# A nanobody interface with Polycomb complex protein BMI-1-A

The target was Polycomb complex protein BMI-1-A: MSLLKMPLQQLNPHIMCVLCAGYLVDATTIIECLHSFCRSCIVKYLQSSHHCPVCDAEVHKTKPLLHIRPDRPLQDIVNKLVPGLVYDETQSPPGIRRKDRKRRHCSHR

The starting nanobody, numbered sequentially rather than by an antibody scheme: QVQLQESGGGLVQAGGSLRLSCAASGNIDGIIVYGWYRQAPGKEREFVASILNLGVTKYADSVKGRFTISRDNAKNTVYLQMNSLKPEDTAVYYCAVAREYTGRKPSDYDYWGQGTQVTVSS

Predicted structure:
């Protein structure tokens, strides 16, 4: 019996970044609403918007970068889940191929 | 280059329903967001709904509860189900896509369709 046959597709919404459609790299969470993103993605995004990309809640009126925090426990979960499922193509969502955005990197660091 | 083809517009009585489709083709890898916008004569193009690549959906307040955006990844097609239509929903509806999600403004989107007319009679 293989526990790795559980579909990663059911977990993906919780371990992926909406801004790059890749798995979280340096997972970073907005304090006010608890939505999470790659650090480089959310830092770049907050240069032009002060609202959460998922729920549109205001992050902070003037200093949004002070209202995000690293989420090490979430990143640890992502790192453990993704390498064990890389070779099972049937469990990966279509359109999230990890083509030029490897699971360990977001290009915005 | 991305090509977007909208369809499903038309004339409908108030209270009726329409389903818009937006089929994407060309170099569609890397699209993060599909959006629907509408423009009535003499007005600016306004946000209606969007769906991000991970299924996160967003709606303008004026359409919440009445419109539903959905996506068929196998067909590279996004739908806008419009229920309980009102005369104020009359507009040309545009599909748009972007490779980065930076906001809800029309200037945040990279590629646009030609639009489909929706007319809601009273």
């Amino acid at each position: 019996m293989s526990l790795l046959k559980m579909p990663l597709q059911q977990l993906n919404p919780h371990i992926m970044c909406v801004l790059c459609a890749g798995y979280l790299v340096d997972a970073t969470t907005i304090i006010e609403c608890l939505h999470s993103f790659c650090r480089s993605c959310i830092v770049k995004y907050l240069q032009s918007s002060h609202h959460c990309p998922v729920c549109d809640a205001e992050v902070h009126k003037t200093k949004p970068l002070l209202h995000i925090r690293p989420d090490r426990p979430l990143q640890d979960i992502v790192n453990k889940l993704v390498p064990g499922l890389v070779y099972d193509e049937t469990q990966s969502p279509p359109g999230i191929r990890r083509k030029d955005r490897k699971r360990r990197h977001c290009s915005h660091r | 280059q991305v090509q977007l083809q909208e369809s499903g517009g038309g004339l409908v009585q108030a209270g009726g329903s329409l389903r818009l489709s937006c089929a994407a083709s060309g170099n569609i890898d890397g699209i993060i967001v599909y959006g629907w916008y509408r423009q009535a004569p003499g007005k600016e193009r306004e946000f209606v709904a969007s769906i991000l690549n991970l299924g996160v959906t967003k709606y303008a307040d004026s359409v919440k509860g009445r419109f539903t955006i959905s996506r068929d990844n196998a067909k590279n097609t996004v739908y806008l189900q419009m229920n309980s239509l009102k005369p104020e929903d009359t507009a040309v509806y545009y599909c748009a896509v972007a490779r980065e999600y930076t906001g809800r403004k029309p200037s945040d989107y990279d590629y646009w369709g030609q639009g489909t007319q929706v007319t809601v009679s009273s």

All structures and effects here were computed, not measured, with each effect obtained by comparing predicted interfaces.

## CDR2 and CDR3 around the target's Val18 and Leu19

The first step combined V56A in CDR2 with Y101G in CDR3 and was computed to be strongly unfavorable. In the starting design, the binder's Val56 had rested against the target's Val18 and Val54, and its Tyr101 against the target's Leu19, Tyr45 and Pro53. With both side chains cut back, no reliable binding arrangement was predicted. Lost hydrophobic surface was the likely cause, though neither change could be blamed alone.

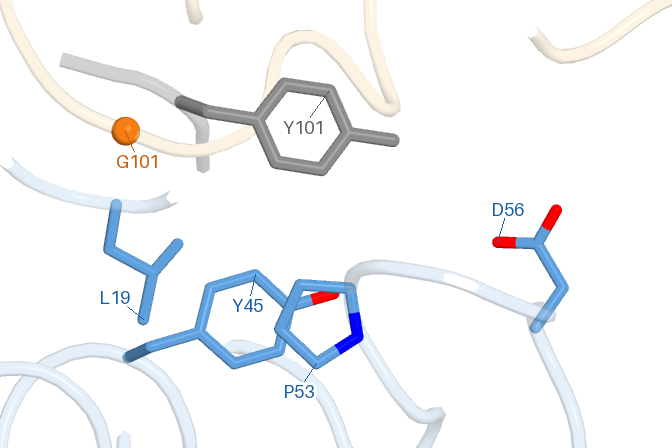
Y101G, laid onto the earlier pose near the target's Leu19, Tyr45 and Pro53, with the old side chain gray, the new one orange and target residues blue. Throughout, dashed lines are the polar contacts of just the one model drawn; some don't hold up in repeat predictions, and the text doesn't count them.

Pairing N53S in CDR2 with Y101I was computed to be unfavorable, so the starting design stood. Ser53 only grazed the target's Ala21, against which Asn53 had packed. Ile101 kept the target's Leu19 but not Tyr45 or Pro53, and the binder's Val56 lost the target's Val18. A short, branched side chain probably could not span the surface that the tyrosine ring had covered.

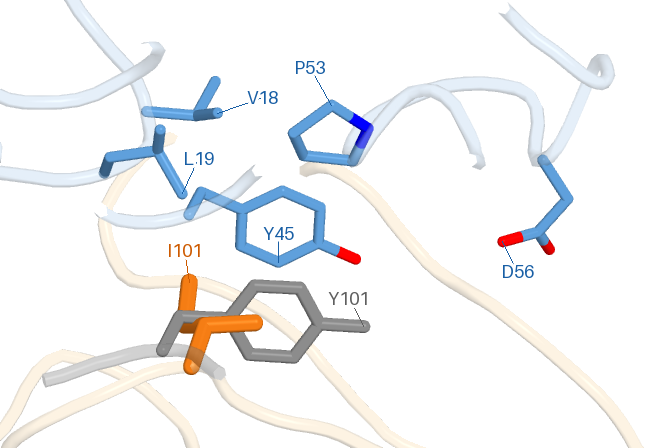
Y101I beside the target's Leu19, Tyr45 and Pro53.

N53S together with R99Y in CDR3 was computed to be favorable, and this variant became the best design so far. Ser53 stayed against the target's Ala21 and added a hydrogen bond to the backbone of Val18. Neither arginine nor tyrosine at binder position 99 held a steady contact. The credit could not be divided, but the result suggested that Ile101 had been the liability in the previous step.

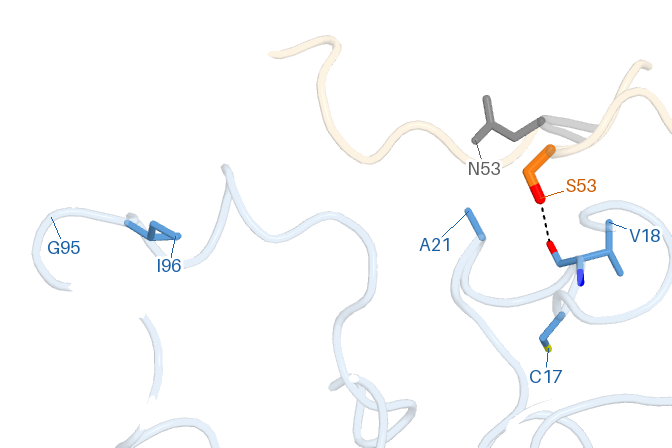
N53S beside the target's Cys17, Val18 and Ala21.

## CDR2 along the target's Met16 to Ala21 loop

The CDR2 change L52F was computed to be favorable and was carried forward. Phe52 lay against the target's Val18, as the leucine had, and the binder's Leu54 gained the target's Ala21. The binder's Ser53 and Lys58 lost their hydrogen bonds to the backbone of the target's Val18 and Val54, respectively. Fuller nonpolar coverage may have outweighed those losses.

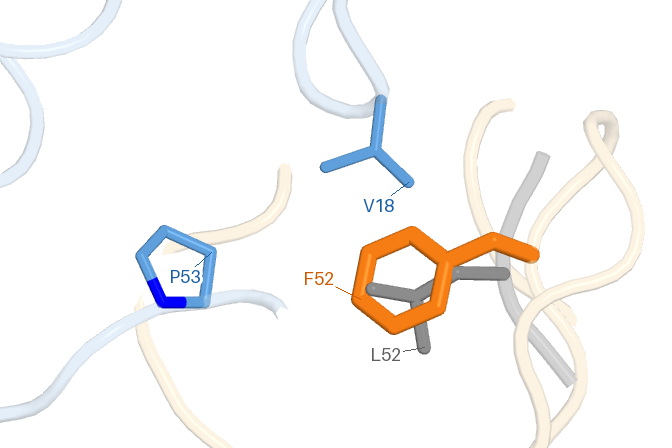
L52F with the target's Val18 and Pro53.

The same substitution nearby in CDR2, L54F, was computed to be strongly unfavorable and was dropped. Leu54 had fitted against the target's Met16 and Ala21, whereas with phenylalanine the complex could not be modelled with confidence. This site may have lacked room for a rigid ring.

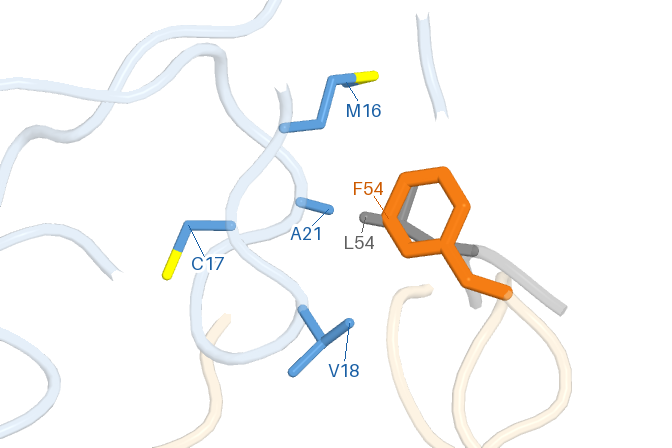
L54F near the target's Met16, Val18 and Ala21.

## Positions across the binding loops

G30A in CDR1 and T102S in CDR3 were together computed to be neutral, and neither was kept. Binder position 30 had no lasting contact before or after. Thr102 had made a backbone hydrogen bond to Ser48 in a target helix, while Ser102 merely brushed Tyr45 and Ser48. That bond seemed to be dispensable here.

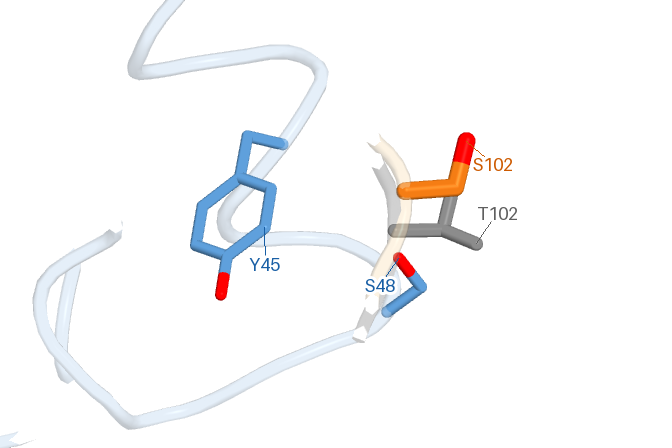
T102S beside the target's Tyr45 and Ser48.

Back in CDR2, L54P was computed to be strongly unfavorable against the best design so far. Pro54 retained the target's Met16 but gave up Ala21, and the binder settled in a different position. Proline reaches less far than leucine and restricts the backbone, and either property could have spoiled the fit.

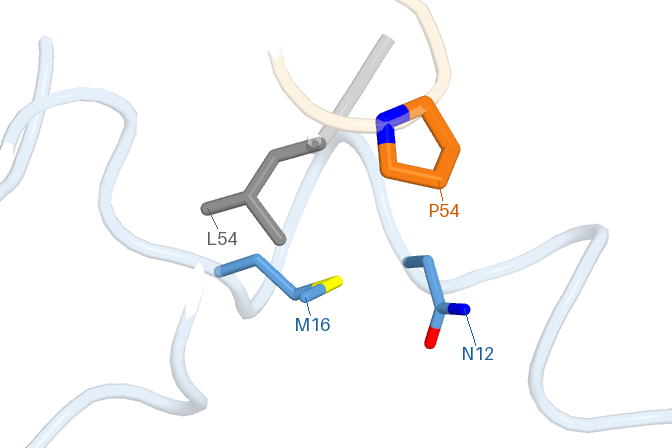
L54P near the target's Asn12 and Met16, with the old binder laid onto the new pose.

D108F in CDR3 was computed to be favorable and joined the best design so far. Neither the aspartate nor the phenylalanine touched the target consistently, so the contacts did not explain the gain. An indirect effect on the shape or charge of the loop was possible.

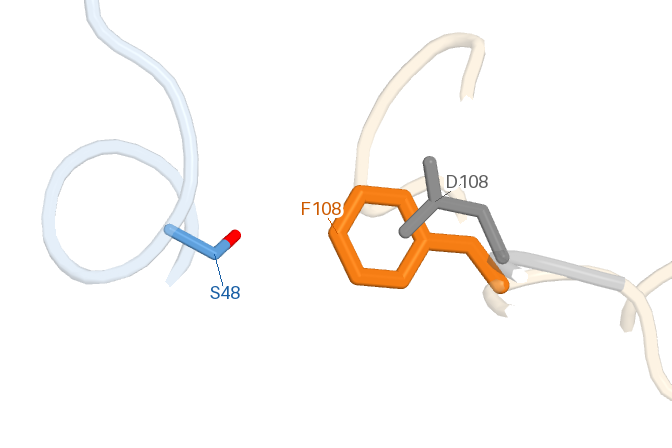
D108F with the target's Ser48.

In CDR1, I32L was computed to make little difference and was not adopted. Ile32 had packed against the target's Leu19 and Cys20, and Leu32 kept only Leu19. An aliphatic side chain of the same size apparently served about as well, despite its different branching.

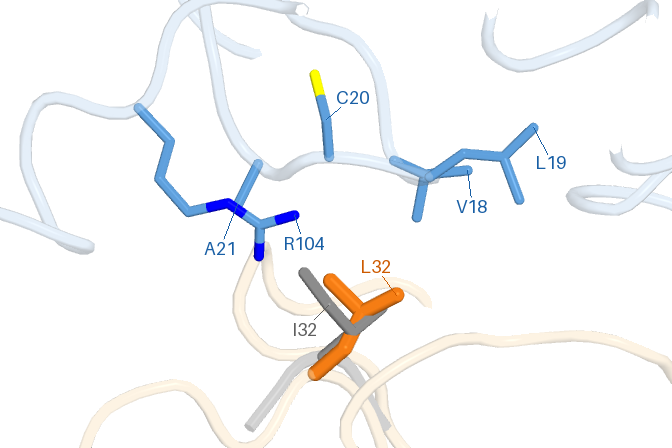
I32L beside the target's Leu19 and Cys20.

## The loops facing the target's Lys44, Ala21 and Val54

The double CDR3 change E100N and Y101F was computed to be strongly unfavorable and was discarded. Glu100 had formed a salt bridge with the target's Lys44, whereas uncharged Asn100 found no stable partner. The binder shifted, and Phe101 lay against the target's Cys41, Lys44 and Tyr45, having left Leu19 and Pro53. The binder's Ile32 also lost the target's Leu19. The missing charge, the missing hydroxyl or both could have been responsible.

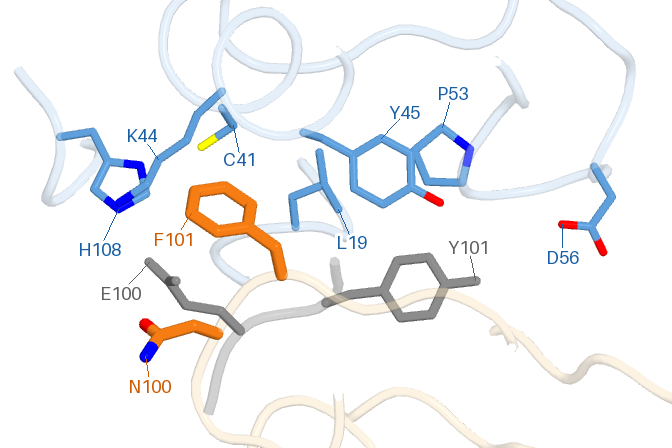
Y101F and E100N among the target's Leu19, Cys41, Lys44, Tyr45 and Pro53.

Two CDR2 changes, S53R and V56P, were likewise computed to be strongly unfavorable and were set aside. Ser53 had by then been only lightly touching the target's Ala21, and Val56 had covered the target's Val18 and Val54. The variant yielded no dependable model of the complex. A bulky arginine might have crowded the site, or proline might have distorted the binder's backbone, but this step could not separate the two.

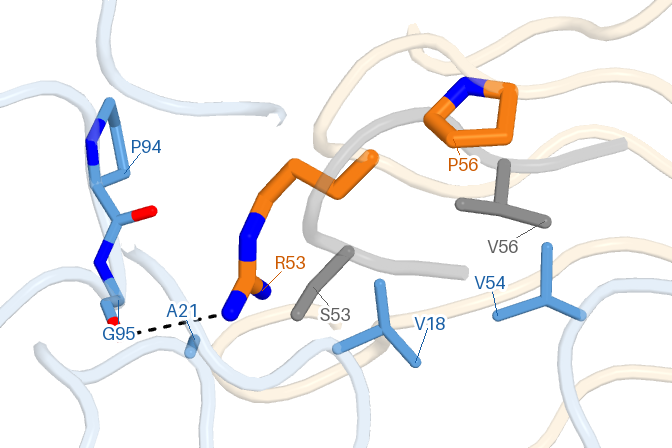
S53R and V56P near the target's Val18, Ala21 and Val54.

## Around the target's Leu19 and Ser48

I32P in CDR1 was computed to be unfavorable, although it created new contacts. Pro32 reached the target's Ala21 as well as Leu19 and Cys20. As the binder moved, its Lys58 gained packing on the target's Asp56 and a hydrogen bond to the backbone of Val54, and its Tyr101 formed a backbone-to-backbone hydrogen bond with the target's Leu19. However, the binder's Leu54 left the target's Ala21, Tyr101 left the target's Pro53, and Arg104 lost its salt bridge to the target's Asp56. The losses apparently outweighed the gains, and Ile32 stayed.

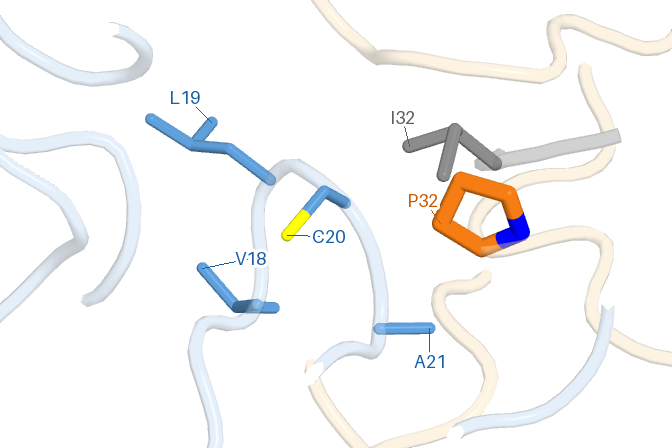
I32P beside the target's Leu19, Cys20 and Ala21.

Combining L54I in CDR2 with T102R in CDR3 was computed to be favorable, and both changes were carried forward. Ile54 added the target's Val18 to the Met16 and Ala21 contacts that leucine had made. Arg102 preserved the backbone hydrogen bond to the target's Ser48. Elsewhere, the binder's Lys58 came to rest on the target's Asp56, while its Val56 lost the target's Val54. Isoleucine plausibly suited this nonpolar loop, where phenylalanine and proline had not, but its contribution was not isolated from the arginine's.

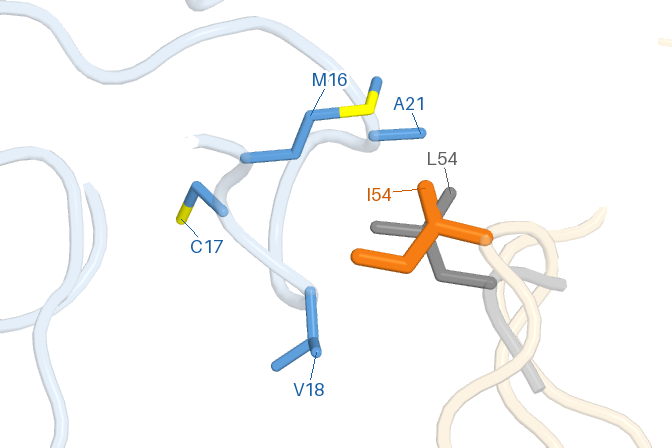
L54I with the target's Met16, Val18 and Ala21.

Relative to this new best design so far, G103L in CDR3 was computed to be strongly unfavorable. Leucine, like glycine, made only glancing contact with the target's Tyr45 and Ser49. Meanwhile the binder's Ile32, Lys58 and Arg102 lost, respectively, packing on the target's Leu19, packing on Asp56 and the hydrogen bond to Ser48. Glycine, which was retained, probably allowed a loop conformation that leucine could not easily adopt.

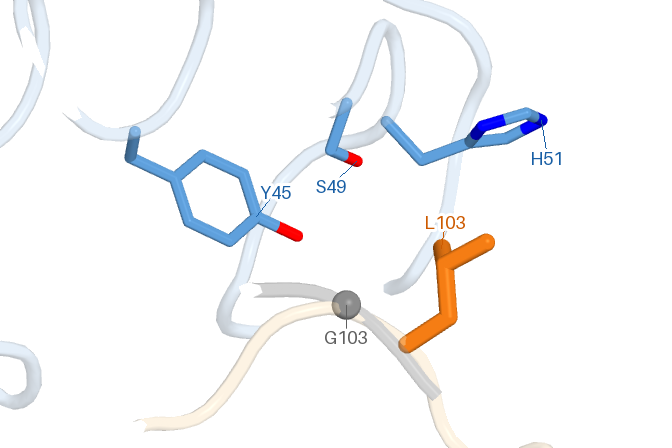
G103L near the target's Tyr45, Ser49 and His51.

The polar CDR1 change I32N was computed to be unfavorable and was not kept. Asn32 replaced packing on the target's Leu19 and Cys20 with hydrogen bonds to the backbone of Val18 and Leu19, and the binder's Phe108 came against the target's Ser48. A polar group must shed water to form such bonds, which may explain why they did not make up for the lost hydrophobic contact.

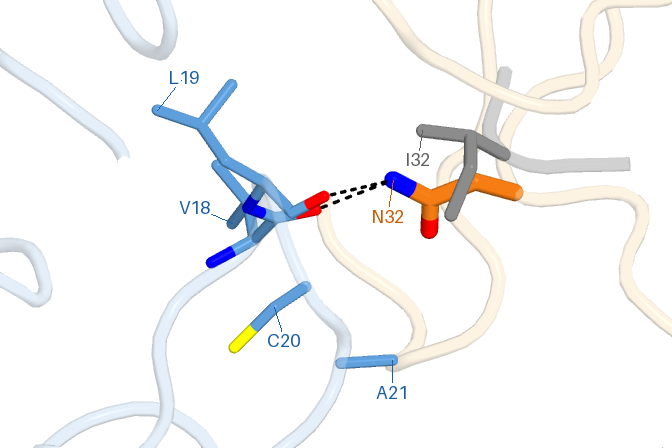
I32N beside the target's Val18, Leu19 and Cys20.

## The target's Lys44 and Asp56

Shortening the acidic CDR3 residue with E100D was computed to be neutral, so glutamate remained. Aspartate preserved the salt bridge to the target's Lys44, whose long, flexible side chain could presumably meet either partner.

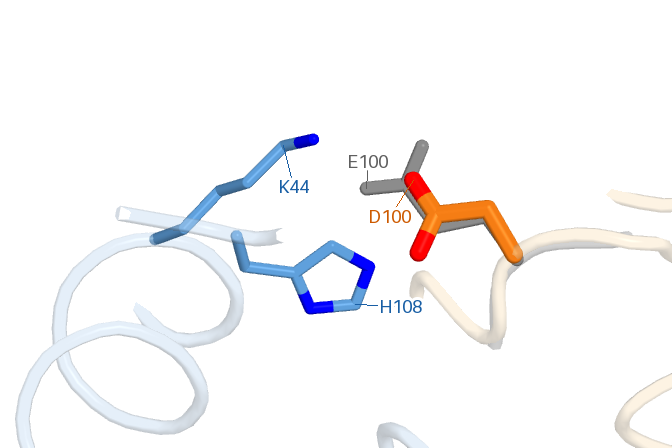
E100D with the target's Lys44 and His108.

K58R in CDR2 was also computed to leave the interface about as favorable as before, and lysine stayed. Arg58 kept the salt bridge to the target's Asp56 and the hydrogen bond to the backbone of Pro53, while its packing moved from the target's Asp56 to Pro53 and Val54. Either long, positive side chain seemed adequate.

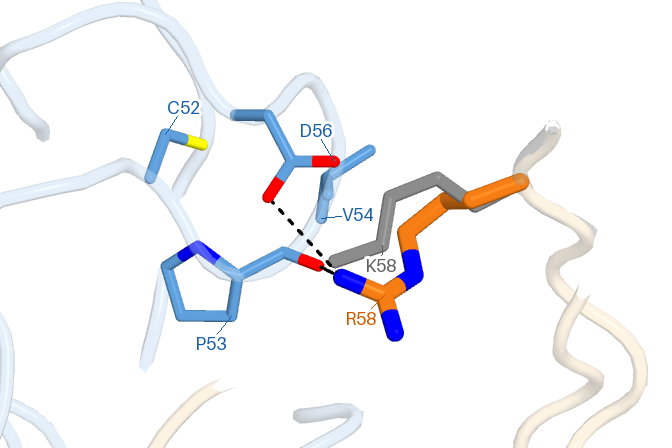
K58R beside the target's Pro53, Val54 and Asp56.

## The interface as a whole

The best design overall carried L52F, N53S, L54I, R99Y, T102R and D108F. It was computed to be much more favorable than the start, and its interface was predicted with confidence.

Its sequence was: QVQLQESGGGLVQAGGSLRLSCAASGNIDGIIVYGWYRQAPGKEREFVASIFSIGVTKYADSVKGRFTISRDNAKNTVYLQMNSLKPEDTAVYYCAVAYEYRGRKPSFYDYWGQGTQVTVSS

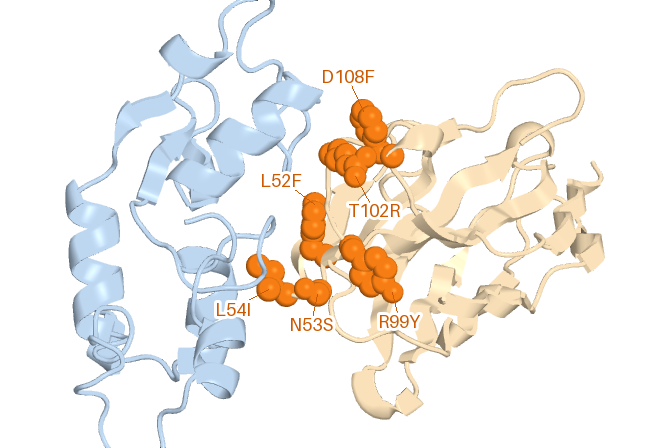
The whole final complex, with the target pale blue, the binder pale orange and the side chains that differ from the start as orange spheres.

The predictions favored nonpolar coverage of the target's loop from Met16 to Ala21. On the binder, this meant isoleucine or leucine at position 32, phenylalanine at 52, isoleucine or leucine at 54, and valine at 56. Tyr101 linked the target's Leu19 to Tyr45 and Pro53. Every variant that replaced Val56 or Tyr101 fared worse, although each also carried a second change.

Around that patch, the favored designs matched the target's charges. Glutamate or aspartate at binder position 100 met the target's Lys44, while lysine or arginine at 58, together with Arg104, met the target's Asp56. Gly103 appeared to support the shape of CDR3, and Phe108 was favored without any steady contact.

The predictions argued against proline at binder positions 32 and 54, phenylalanine at 54, leucine at 103, and trading hydrophobic packing at 32 for hydrogen bonds. Added contacts were not enough in themselves, and the favored changes were those that left the nonpolar patch covered and the salt bridges in place.